Student: The target is the phosphatase domain of a polynucleotide kinase (PNKP) family protein: MVVIFDLDGTLANIEHRRHLVTNGNHNWDKFYEECVNDTPNVPVMMIYKILQKQNDTTMAILSGRSEVVRKQTEDWLDTNFIKYDILKMRPENDYTPDEELKRKWMIEISNREMIFCVFDDRQKVVDMWRQEGLCCFQVAKVDF

The starting design is an 80-residue minibinder: NDERITATEAADLFEDFADEYDDPSVKKLYGDDDDDDNLASVFLRAMAAALKQQAEGGDEDDRFPKAPVIKLIKIIIKNA

Where do they meet?

Tutor: On a largely hydrophobic target surface, formed by helix residues Met46, Ile47, Ile50 and Leu51 together with Phe116, Phe119, Cys135 and Phe137. The binder covers it mainly with helices 3 and 4 and the loop between them. All structures and outcomes here are computed, and none is measured.

Student: Is a mutant with Gln54 to His and Pro65 to Leu expected to keep, gain or lose binding?

Tutor: Likely to lose it. Binder Gln54, in helix 3, hydrogen-bonds to the backbone of target Gln138, while loop residue Pro65 rests on target Cys135. The mutant has no reliable placement, and neither edit can be blamed alone.

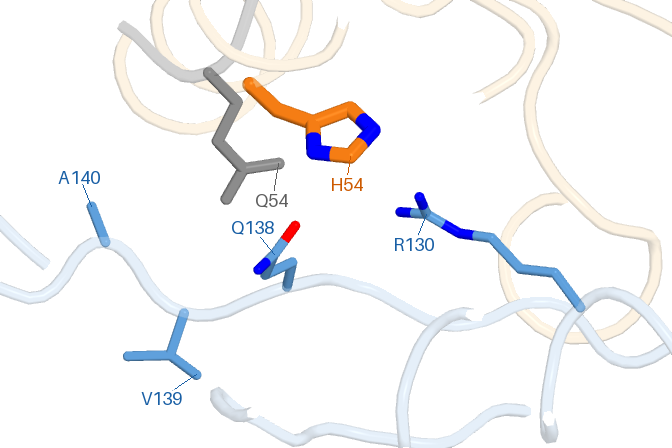
Gln54 to His is overlaid on the earlier pose near target Arg130 and Gln138, with the old side chain gray, the new one orange and target residues blue. Throughout, dashed lines are the polar contacts of just the one model drawn; the text follows the consensus of the predictions, so the two can differ.

Student: Would Ala50 to Gly, Arg63 to Leu and Ile75 to Phe make binding worse or better?

Tutor: Worse, by prediction. Ala50 in helix 3 has no steady partner, loop residue Arg63 lies against target Arg130, and Ile75 in helix 4 meets target Gln54 and Phe116. The new contacts are too uncertain to reveal a cause.

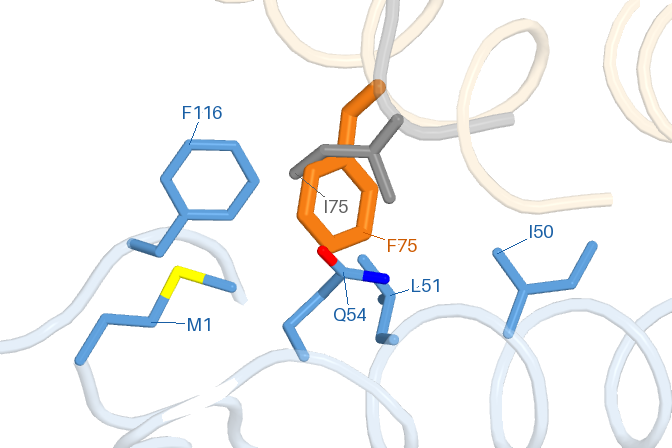
Ile75 to Phe is shown with target Leu51, Gln54 and Phe116.

Student: Where does Gln54 to Tyr land relative to the incumbent, the best design so far?

Tutor: Below it in predicted binding, so the starting design stays. No dependable pose emerges. A bulky ring may be unable to reproduce glutamine's hydrogen bond to target Gln138.

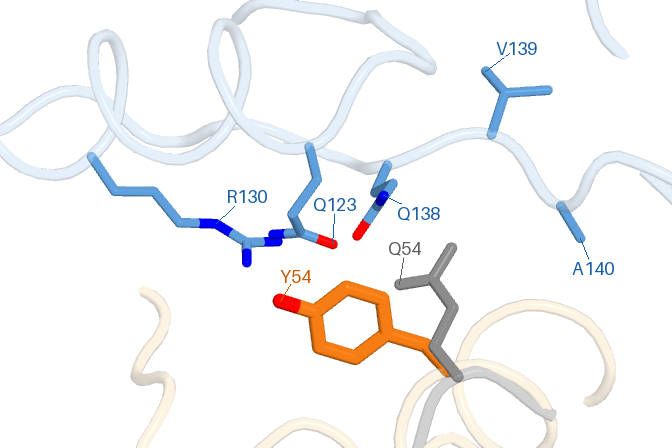
Gln54 to Tyr is overlaid on the earlier pose near target Arg130 and Gln138.

Student: Does binding survive Phe64 to Gln intact?

Tutor: No, it is predicted to weaken. This loop phenylalanine sits against target Phe137. The mutant's position is unclear, but a polar amide probably replaces that aromatic contact poorly.

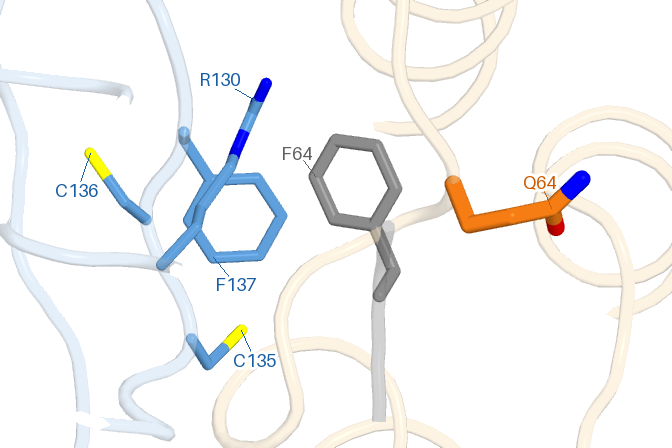
Phe64 to Gln is overlaid on the earlier pose near target Cys135 and Phe137.

Student: Is the binder worse after Ala50 to Trp?

Tutor: No, it is predicted to bind far better and becomes the incumbent. Where alanine makes no steady contact, tryptophan reaches target Val44, Ile47, Phe119, Val139 and Val142, apparently filling an unused hydrophobic hollow. Elsewhere, binder Arg4 gains a hydrogen bond to the backbone of target Gly133.

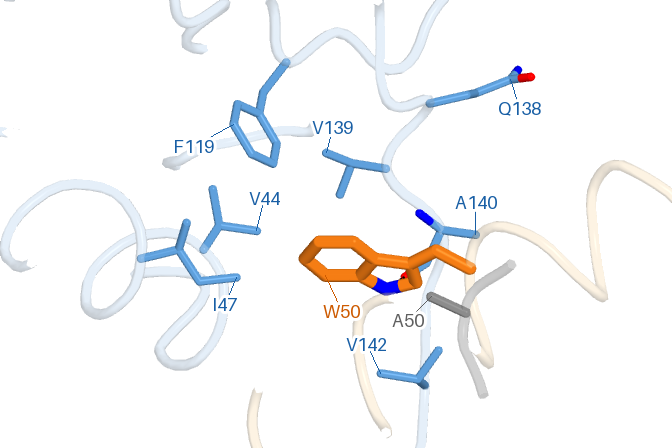
Ala50 to Trp is shown with target Val44, Ile47, Phe119, Val139 and Val142.

Student: Should Lys71 to Glu with Leu72 to Ala keep, gain or lose binding?

Tutor: A large loss is expected. Both helix 4 residues touch target Phe116, and Leu72 also meets target Leu51 and Phe137. The mutant sits differently, with Glu71 on target Pro43 and Phe144, and Ala72 on target Pro43 and Ile47. Losing leucine's bulk may unseat the helix, though the charge reversal could also contribute.

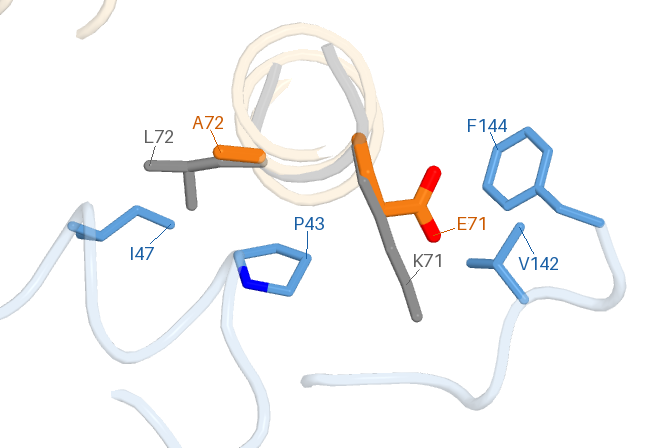
Lys71 to Glu and Leu72 to Ala are shown near target Pro43, Ile47 and Phe144, with the old binder overlaid on the new pose.

Student: Would Phe14 to Leu with Leu51 to Val make it worse or better?

Tutor: Neither, as modelled, so the incumbent stays. In helix 1, Leu14 only grazes target Phe137, which Phe14 contacts properly. In helix 3, Val51 meets that ring more fully than leucine does, so the two changes may offset each other.

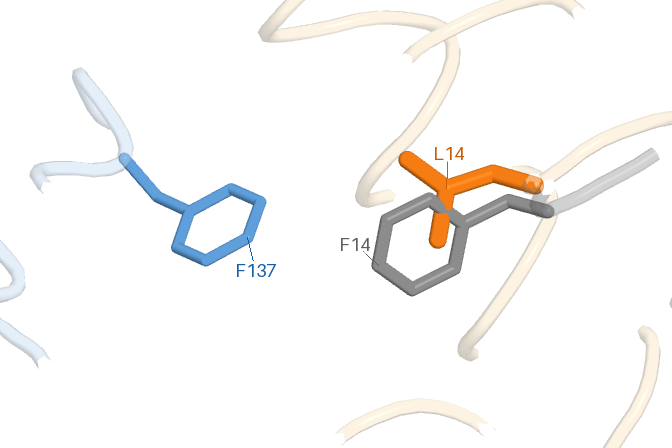
Phe14 to Leu is shown with target Phe137.

Student: Where does Phe43 to Arg land?

Tutor: Above the incumbent in predicted binding, and it is carried forward. This helix 3 arginine keeps phenylalanine's contacts with target Met46 and Ile50, adds Ile47, and hydrogen-bonds to the Met46 backbone. Its long stem seems to supply the packing while its tip finds a polar partner.

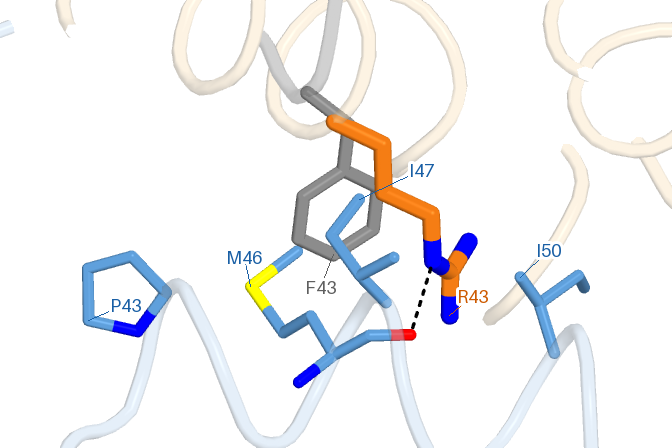
Phe43 to Arg is shown with target Met46, Ile47 and Ile50.

Student: Does binding survive Phe64 to His?

Tutor: No, predicted binding weakens sharply, and the binder cannot be placed with confidence. Histidine is aromatic, but smaller and more polar. Taken with the glutamine result, this suggests that target Phe137 needs a hydrophobic partner here.

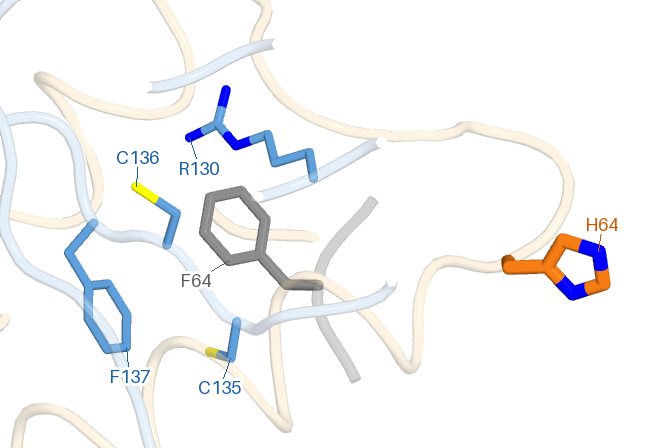
Phe64 to His is overlaid on the earlier pose near target Cys135 and Phe137.

Student: Is the binder worse after Ile75 to Phe alone?

Tutor: Yes, it is predicted to be far worse. Isoleucine fits against target Leu51, Gln54 and Phe116. The mutant gives no trustworthy pose, but a rigid ring may be too large for that space.

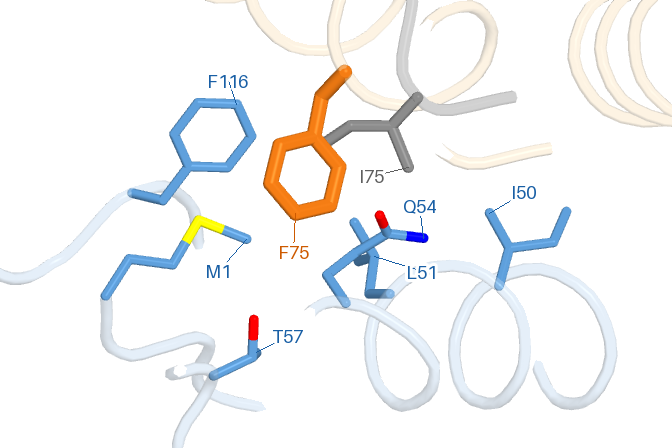
Ile75 to Phe is shown with target Leu51, Gln54 and Phe116.

Student: Should Gln54 to Glu with Asn79 to Gln keep, gain or lose binding?

Tutor: It is likely to gain, making this the incumbent. By now binder Gln54 hydrogen-bonds to target Arg130, and glutamate turns that into a salt bridge. In helix 4, Gln79 keeps asparagine's contact with target Ile50 but loses its hydrogen bond to target Gln54. The charge pair is a plausible cause, though neither edit is tested alone.

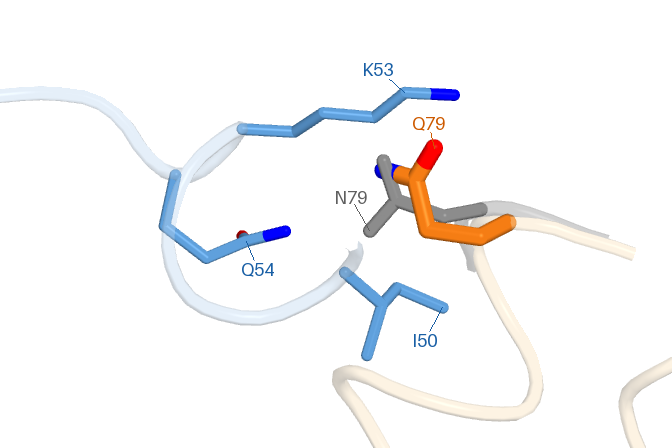
Asn79 to Gln is shown with target Ile50, Lys53 and Gln54.

Student: Would Ala49 to Lys make binding worse or better?

Tutor: Neither, by prediction, and it is not kept. Like alanine, this helix 3 lysine touches target Val142 and Phe144, and it adds a hydrogen bond to the Asp143 backbone. Binder Trp50 meanwhile loses target Phe119, perhaps cancelling any benefit.

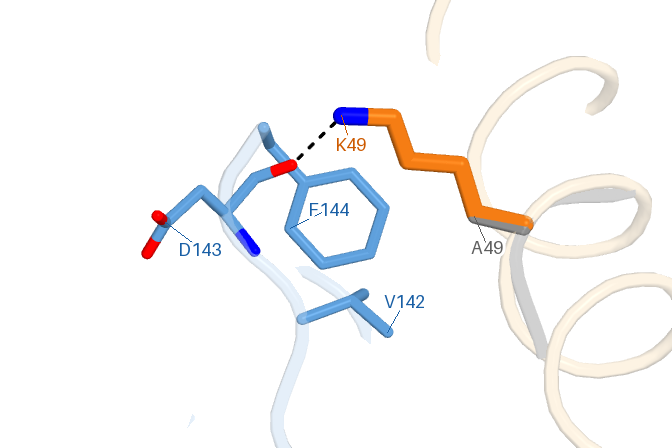
Ala49 to Lys is shown with target Val142, Asp143 and Phe144.

Student: Where does Trp50 to Phe land?

Tutor: On par in predicted binding, so tryptophan stays. Phenylalanine keeps target Val44, Val139 and Ala140 and picks up Val142. It gives up target Pro43, Ile47 and Phe119, along with the hydrogen bond that tryptophan now makes to the Ala140 backbone. A smaller aromatic ring apparently suffices.

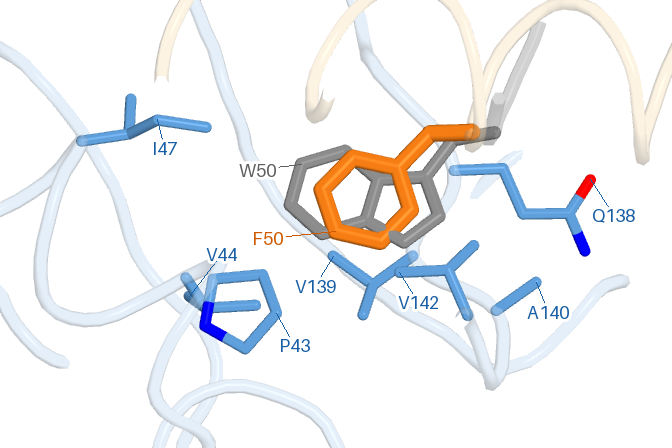
Trp50 to Phe is shown with target Val44, Val139, Ala140 and Val142.

Student: Does binding survive Pro68 to Trp intact?

Tutor: No, it is expected to weaken. Pro68 in helix 4 touches target Phe116 and Cys135, whereas tryptophan retains only Phe116. Binder Phe14 and Val69 also lose target Phe137, as though the extra bulk pries the surfaces apart.

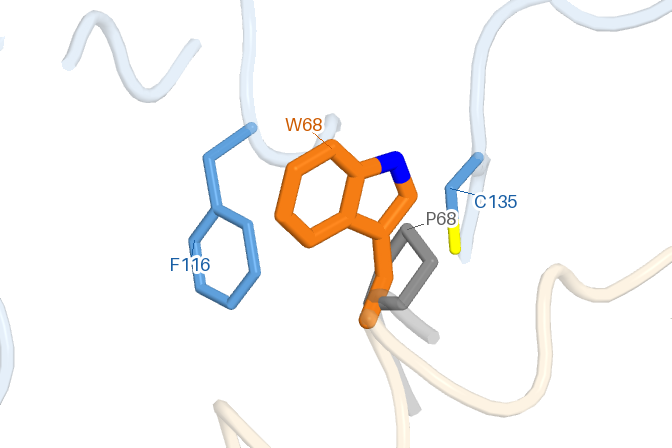
Pro68 to Trp is shown with target Phe116 and Cys135.

Student: Is the binder worse after Trp50 to Gln?

Tutor: Yes, far worse as modelled. Glutamine preserves the hydrogen bond to target Ala140 and reaches Phe144, but loses target Pro43, Val44, Ile47, Phe119 and Val139. Since phenylalanine manages without that bond, hydrophobic filling seems to be what matters here.

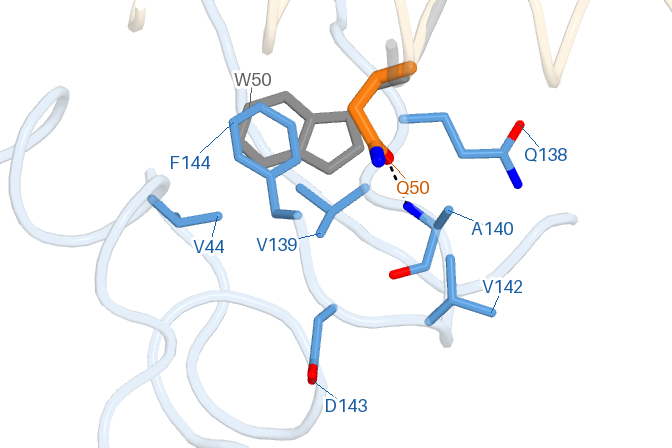
Trp50 to Gln is shown with target Val44, Val139, Ala140 and Phe144.

Student: Should Arg43 to Leu, Arg63 to Val and Pro68 to Thr together keep, gain or lose binding?

Tutor: A gain is likely, and all three are kept. Leu43 gives up arginine's hydrogen bond and its contact with target Ile50, but covers target Pro43, Met46 and Ile47. Val63 rests on target Arg130, removing a close pairing of positive charges. Thr68 keeps proline's partners, target Phe116 and Cys135. Less repulsion may help, but the credit cannot be divided.

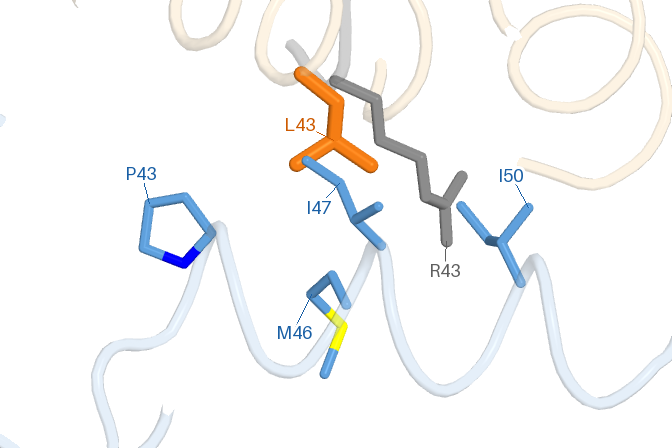
Arg43 to Leu is shown with target Pro43, Met46, Ile47 and Ile50.

Student: Which design is best overall?

Tutor: That mutant, which has a confidently modelled interface and is predicted to bind far better than the start: NDERITATEAADLFEDFADEYDDPSVKKLYGDDDDDDNLASVLLRAMAAWLKQEAEGGDEDDVFPKATVIKLIKIIIKQA

It carries Phe43 to Leu, Ala50 to Trp, Gln54 to Glu, Arg63 to Val, Pro68 to Thr and Asn79 to Gln.

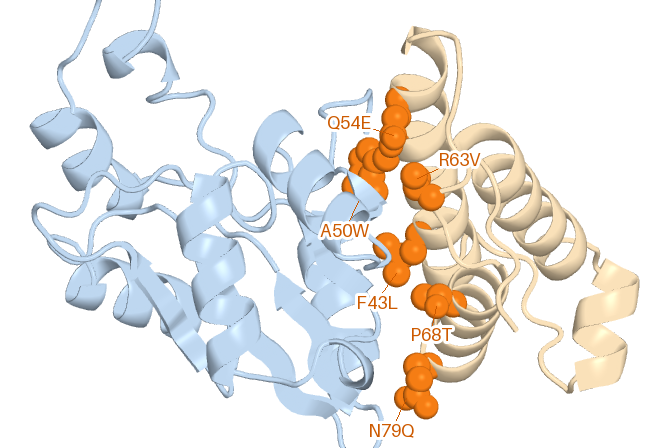
The final complex shows the target in pale blue and the binder in pale orange, with side chains that differ from the start as orange spheres.

Student: What does this target want from a binder?

Tutor: The predictions favor an aromatic side chain at binder position 50, against target Val44 and Val139. They also favor keeping Phe64 on target Phe137, and Ile75 and probably Leu72 on target Leu51 and Phe116. Binder position 43 suits arginine or leucine, both offering aliphatic packing against target Met46 and Ile47. Near target Arg130, combined edits point to an acid at binder position 54 and a neutral residue at 63.

They disfavor alanine or glutamine at 50, polar replacements at 64, and aromatic rings at 54, 68 or 75. Added bulk appears useful where there is room to fill, and a hydrogen bond seems a poor substitute for that packing.